A loop tyrosine with leucines for company is the landmark of this site on the co-chaperone DjlA N-terminal domain-containing protein from unclassified Bacteroidota. The binder is a 117-residue nanobody. Every structure and binding effect described here is predicted by computation rather than measured.

Target: MEPTLPSSDAEAPRLLQDLAFLHFAMAYGADEDLDDAEREEVTNKLCARYPDLERATVQTAAMKAMARFSDASDATAEAKRLAARLKGQLPGPARRLLYEDLARVAEADGTVLETEEDMLARFAEAWELEDRPRPPADG

Starting binder: QLQLVESGGGLVQAGGSLRLSCTASGSSDYMGWFRQGPGKEREFVAYINRSGNEKYYADSVKGRFTISRDNAKNTLYLQMNSLKSEDTAVYYCAALPSIDSIFSYVWGKGTRVTVSS

This is the structural model for those sequences.
């Protein structure tokens, strides 16, 4: 099994792969054909968000996450499973920041799809977030 | 570099109690415990923030384990009560220097806890 804990090693930590998967799930529809452009976009967002990570590590995590997303028979169910797993790996404040990051991804085009809104509500529930069942208005 | 040293592991009977300690060379905003049982992924056990007013536990340990810290001694504790065989694991102390550095956890070497029936 690949590393099961967060790490600064060159390998792509499982936590980073899970975060990348959630970014794909929030940014793209299950029926979209993803390619290098979408992988690069998620890579750029994660590198900007977590500047301590080596780009190569993020690229590997995004590649693995994109493959999992494309191969998933039900990407929404997989995203919910990953959210439950992440509850045990991140303290509350980190989960709140992740929720806010994902909400911004969902808002990127000025509207939030019903599917994305439902996923965000389930993330807020799974992560036991107070006062944040929906993303804030564009600010 | 922050350094963490765990102690307090050992053999204990089911239903018993054990207290783990982790001495850190400095402070961090969050400290916590993970564990890895035989043949399992390493899993989160508990976190505590700097002030001690925010504590979070994995569902499998709620009500049985208590996390605490003594900032004057840079020491983290895990009180484990009502131990079960499934609590058998190597327990790792972890520190997260800031909330924005979630991929920069500092890990101890672990302390082994064995719960016998």
């Amino acid at each position: 099994m690949e590393p099961t804990l967060p790490s600064s090693d060159a390998e792509a930590p499982r936590l980073l792969q899970d975060l990348a998967f959630l970014h794909f799930a929030m940014a793209y529809g299950a029926d979209e054909d993803l390619d290098d452009a979408e992988r690069e976009e998620v890579t750029n967002k994660l590198c900007a968000r977590y500047p301590d990570l080596e780009r190569a590590t993020v690229q590997t995590a995004a590649m693995k996450a994109m493959a999992r997303f494309s191969d998933a028979s039900d990407a929404t169910a997989e995203a919910k499973r990953l959210a439950a797993r992440l509850k045990g790996q991140l303290p509350g404040p980190a989960r709140r920041l992740l929720y806010e990051d994902l909400a911004r991804v969902a808002e990127a085009d000025g509207t939030v799809l019903e599917t994305e809104e439902d996923m965000l509500a389930r993330f807020a529930e799974a992560w036991e977030l107070e006062d944040r069942p929906r993303p804030p208005a564009d600010g | 570099q922050l350094q963490l040293v765990e102690s307090g592991g050992g053999l204990v009977q089911a239903g018993g109690s054990l207290r783990l300690s982790c001495t850190a060379s400095g402070s961090s905003d969050y400290m916590g415990w993970f564990r890895q049982g035989p043949g399992k992924e390493r899993e989160f056990v508990a976190y505590i923030n700097r002030s001690g007013n925010e504590k979070y536990y994995a569902d499998s340990v709620k009500g049985r384990f208590t996390i605490s810290r003594d900032n004057a001694k840079n020491t983290l504790y895990l009180q484990m009560n009502s131990l079960k065989s499934e609590d058998t694991a190597v327990y790792y102390c972890a520190a997260l220097p800031s909330i924005d550095s979630i991929f920069s956890y500092v890990w101890g070497k672990g302390t082994r806890v064995t719960v016998s029936s």

Numbering runs sequentially along each chain, without an antibody scheme. Each trial makes swaps in the working design, the best binder so far.

## Trial 1: I102M

Problem: Binder I102, in the third binding loop (CDR3), rests against target Y50 and L90. What does I102M do?

Solution: The swap is computed to be strongly unfavorable, and no reliable pose emerges. Flexible methionine may fit this spot less well than compact, branched isoleucine. I102 stays.

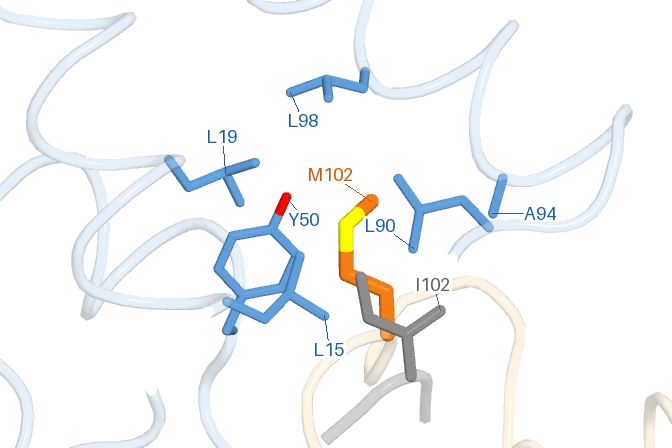
I102M near target L15, L19, Y50 and L90, with the old side chain gray, the new one orange and target residues blue. These views use one predicted model apiece and draw its polar contacts as dashes; the text follows the consensus of the predictions, so the two can differ.

## Trial 2: L96I+S104T

Problem: In CDR3, L96 grazes target P91 and S104 grazes target D52. How does L96I+S104T fare?

Solution: The pair is computed to be unfavorable and is dropped. Its placement is uncertain. Both swaps add branching beside the backbone, which might strain the loop, but their effects cannot be separated.

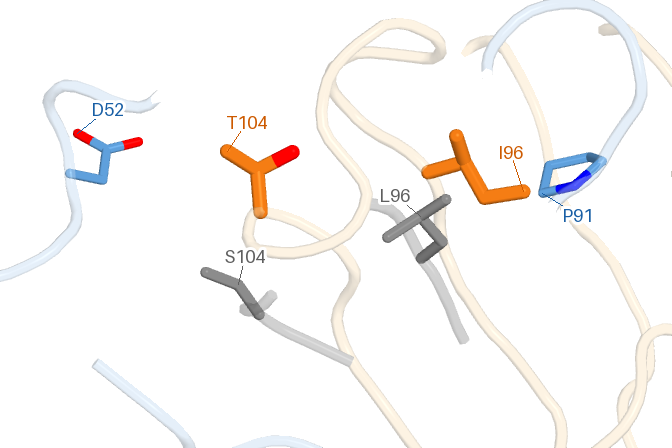
L96I+S104T with target D52 and P91.

## Trial 3: Y47W+E54W

Problem: Around the binder's second loop, Y47 lies against target P91 and E54 against target P93. What follows from Y47W+E54W?

Solution: The result is computed to be strongly unfavorable, with no dependable pose. Aromatic rings often stack well on proline, but two tryptophans may be too bulky here. Neither is kept.

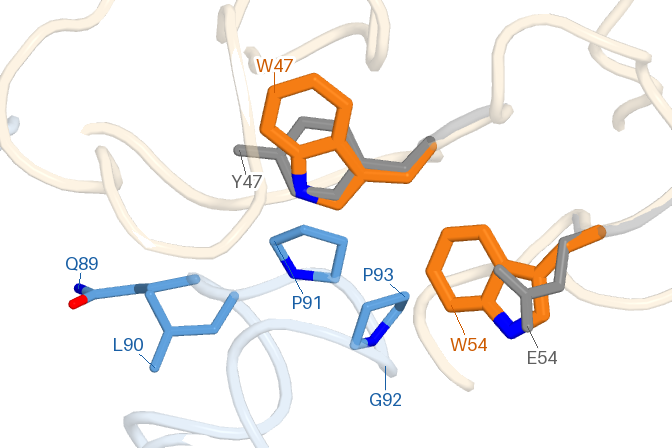
Y47W+E54W laid onto the earlier design's pose, beside target Q89 through P93.

## Trial 4: L96F+I99P

Problem: Binder L96 brushes target P91, while I99 contacts target P91, P93 and A94. How does L96F+I99P compare?

Solution: Computed to be favorable, both swaps enter the working design. F96 has no stable target contact, and P99 touches only P93. The binder shifts: its E41 reaches target Q89, its F44 trades target G88 for P91, its Y30 leaves target P93, and its D59 nears the like-charged target E128. The pair may help by reshaping CDR3.

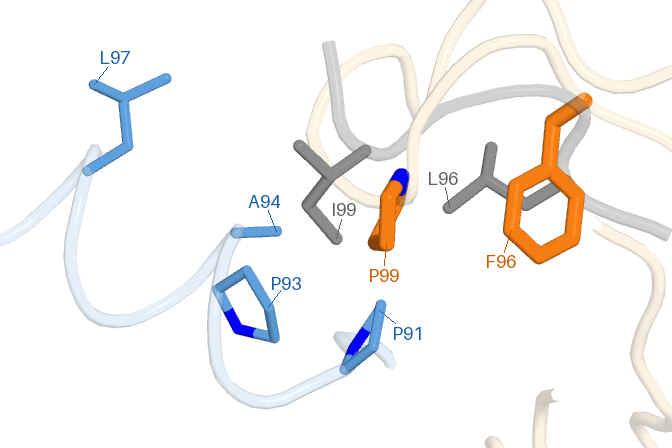
L96F+I99P with target P91, P93, A94 and L97.

## Trial 5: S101A

Problem: S101, in CDR3, makes no lasting contact with the target. Does S101A matter?

Solution: It is computed to be favorable and is carried forward. Alanine makes no lasting contact either, so the contacts do not explain the gain.

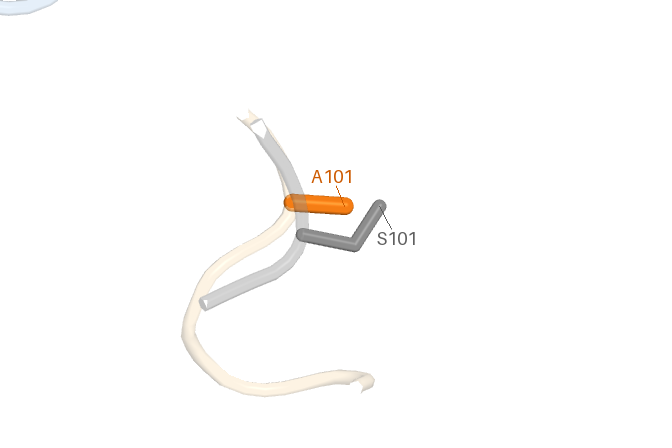
S101A, with no target residue near enough to draw.

## Trial 6: F103W+S104A

Problem: Binder F103 nestles among target L15, L16, L19, Y50 and L53, and binder S104 now hydrogen-bonds to target D52. What does F103W+S104A bring?

Solution: This combination is computed to be strongly unfavorable and is set aside. It cannot be placed reliably. Tryptophan may overfill the pocket, and alanine has no hydroxyl for the hydrogen bond, but neither swap can be blamed individually.

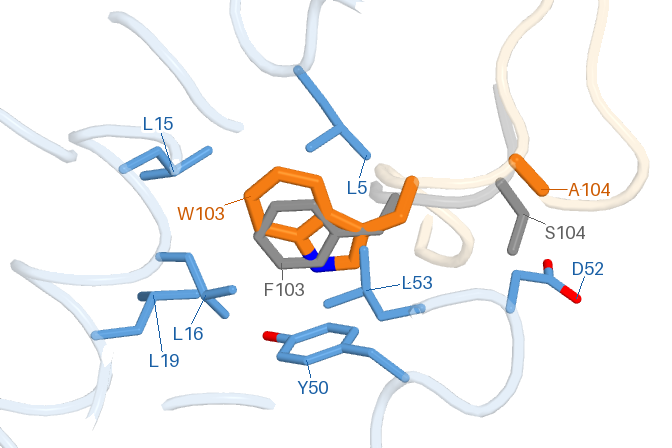
F103W+S104A with target L15, L16, L19, Y50, D52 and L53.

## Trial 7: F96L

Problem: Binder F96 has no persistent target partner. What happens when F96L restores leucine?

Solution: The reversal is computed to be strongly unfavorable, so F96 remains. Leucine also lacks a partner, yet the pose moves. With P99 and A101 present, phenylalanine therefore matters, perhaps by bracing the loop from within the binder.

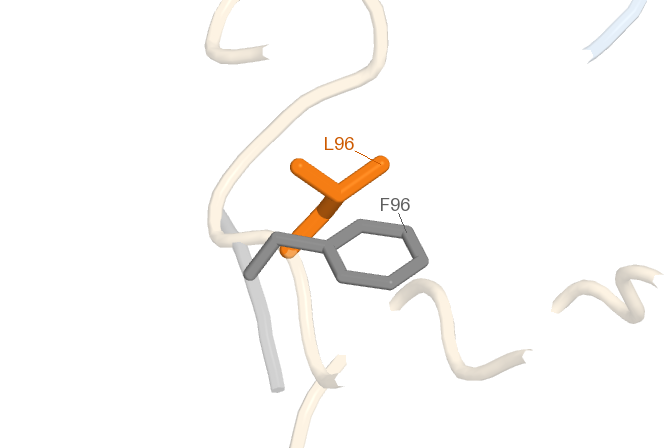
F96L, with no target residue within drawing range.

## Trial 8: I102M

Problem: Binder I102 now touches target L15 as well as Y50 and L90. How does I102M fare in this setting?

Solution: Again it is computed to be strongly unfavorable, and isoleucine stays. Methionine keeps those partners and adds target L19, while binder W107 gains packing against target P6. The added contacts do not explain the loss; the cost of ordering a flexible side chain might.

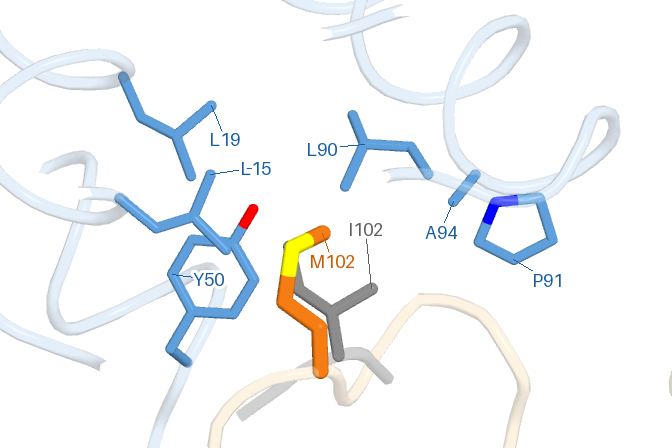
I102M with target L15, L19, Y50 and L90.

## Trial 9: S104G+Y105F

Problem: Binder S104 hydrogen-bonds to target D52, and its neighbor Y105 skims target P91. What is the effect of S104G+Y105F?

Solution: Together they are computed to be strongly unfavorable and are discarded. G104 loses contact, F105 settles against P91, and the shifted pose brings binder I102 onto target L19. Glycine may loosen the loop, though the missing tyrosine hydroxyl could also matter.

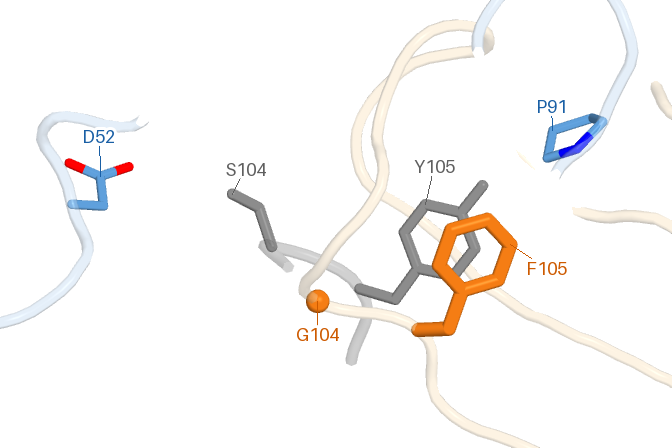
S104G+Y105F with target D52 and P91.

## Trial 10: F103L

Problem: Binder F103 occupies the pocket of target L15, L16, L19, Y50 and L53. How does F103L perform?

Solution: Leucine is computed to be strongly unfavorable and is not adopted. It touches the same residues plus target A12, but the binder moves. Its D100 gains a salt bridge to target R49, while its P99 leaves target P93 and its S104 loses the bond to target D52. An aromatic ring may be needed to seat the loop.

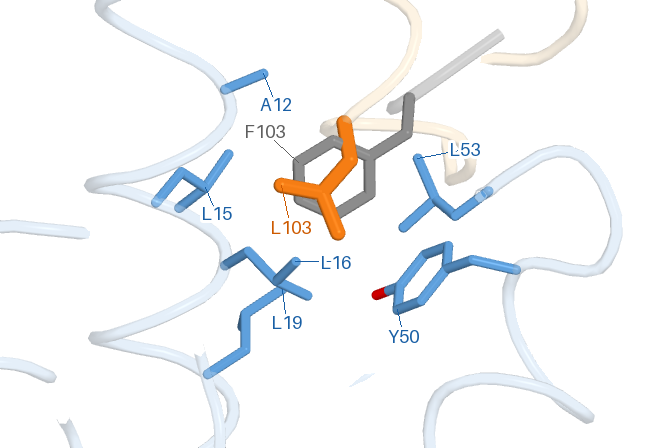
F103L with target A12, L15, L16, L19, Y50 and L53.

## Trial 11: S104T

Problem: Binder S104 shares a hydrogen bond with target D52. What does S104T do alone?

Solution: The swap is computed to be roughly neutral, and serine stays. Threonine leans on D52 without the hydrogen bond, suggesting that the bond is dispensable or that packing compensates.

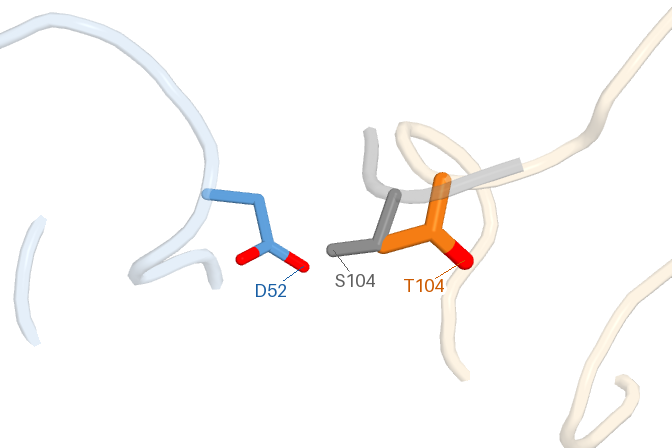
S104T beside target D52.

## Trial 12: F103Y

Problem: The ring of binder F103 meets target L15, L16, L19, Y50 and L53. What comes of F103Y?

Solution: Tyrosine is computed to be favorable and joins the working design. It keeps these contacts except L19 and hydrogen-bonds to the backbone of target L16. The likely advantage is a polar anchor added to a ring that already fits.

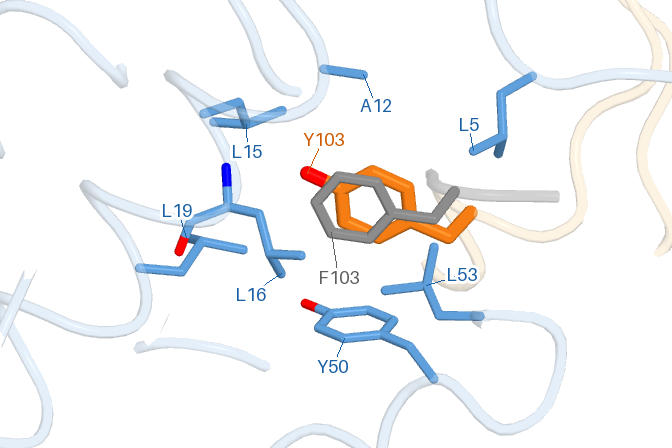
F103Y with target L15, L16, L19, Y50 and L53.

## Trial 13: Y56D

Problem: Y56, just past the binder's second loop, initially touched target K87 but now has no consistent contact. How does Y56D compare?

Solution: This swap is computed to be favorable and is kept. Aspartate only brushes target G92, but binder F44, P99 and D100 gain packing against target L90, P91 and A94, respectively. Removing a bulky ring may let the surfaces settle together.

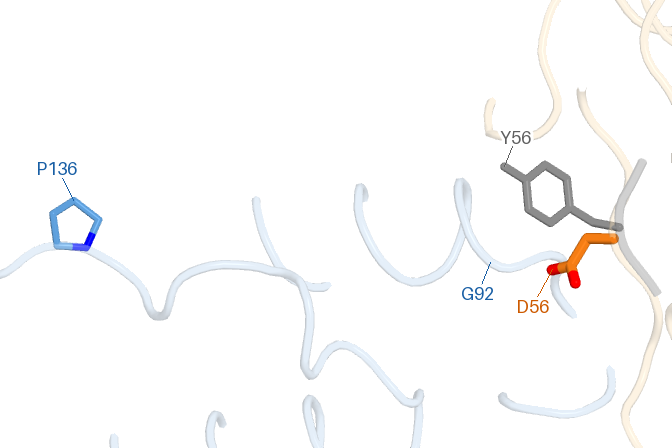
Y56D with target G92 and P136.

## Trial 14: D100N

Problem: D100, in CDR3, lies against target P93, A94 and L97. What happens when D100N removes its charge?

Solution: The change is computed to be unfavorable, leaving D100 in place. Asparagine still touches P93 and L97 and hydrogen-bonds to the backbone of A94. These contacts do not account for the decline, though the charge may contribute.

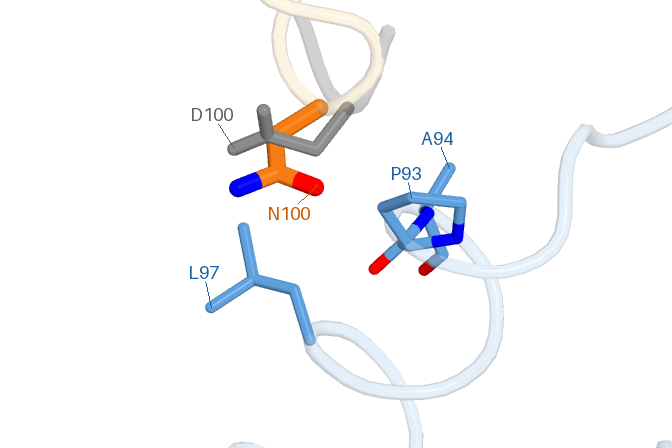
D100N with target P93, A94 and L97.

## Trial 15: Y103R

Problem: Binder Y103 contacts target A12, L15, L16, Y50 and L53 and hydrogen-bonds to the L16 backbone. What does Y103R do?

Solution: Arginine is computed to be strongly unfavorable, yielding no trustworthy pose. Burying a charge among leucines is probably costly, as is losing the ring. Y103 stays.

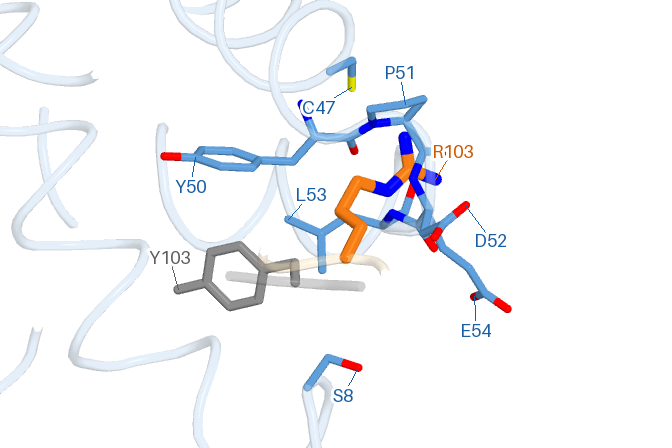
Y103R laid onto the earlier design's pose, near target Y50, D52 and L53.

## The resulting design

The best design carries Y56D+L96F+I99P+S101A+F103Y. It is computed to be far more favorable than the start, with a confidently predicted interface.

Final binder: QLQLVESGGGLVQAGGSLRLSCTASGSSDYMGWFRQGPGKEREFVAYINRSGNEKDYADSVKGRFTISRDNAKNTLYLQMNSLKSEDTAVYYCAAFPSPDAIYSYVWGKGTRVTVSS

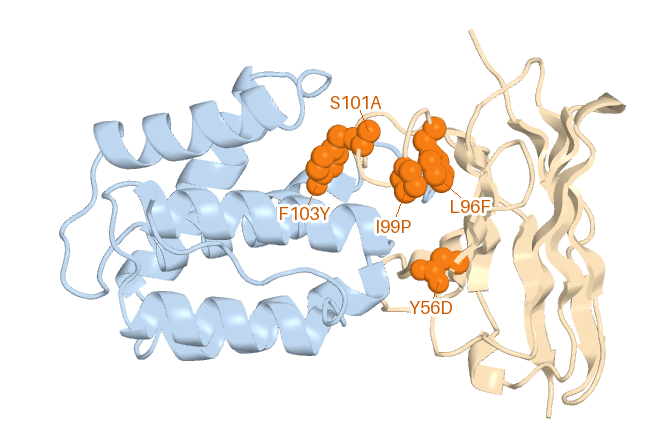
The final complex, with the target pale blue, the binder pale orange and side chains that differ from the start as orange spheres.

## What this target wants

The predictions favor an interface carried largely by CDR3. Binder position 103 does best with tyrosine, which fills the leucine-rich pocket beside target Y50 and bonds to the target L16 backbone. Position 102 prefers isoleucine to methionine against target Y50 and L90. Position 100 prefers aspartate to asparagine, and 104 accepts serine or threonine beside target D52.

In the model, binder F34, F44, Y47 and P99 surround target P91, while binder E41 and D59 form salt bridges with target R85 and K87. Binder positions with little direct contact also count: the predictions favor phenylalanine at 96, alanine at 101 and aspartate at 56.

They disfavor leucine or arginine at 103 and, in the revised loop, leucine at 96. L96I+S104T, Y47W+E54W, F103W+S104A and S104G+Y105F are disfavored as pairs. Extra contacts alone are a poor guide to predicted binding here, where side-chain shape and support for the loop appear to matter more.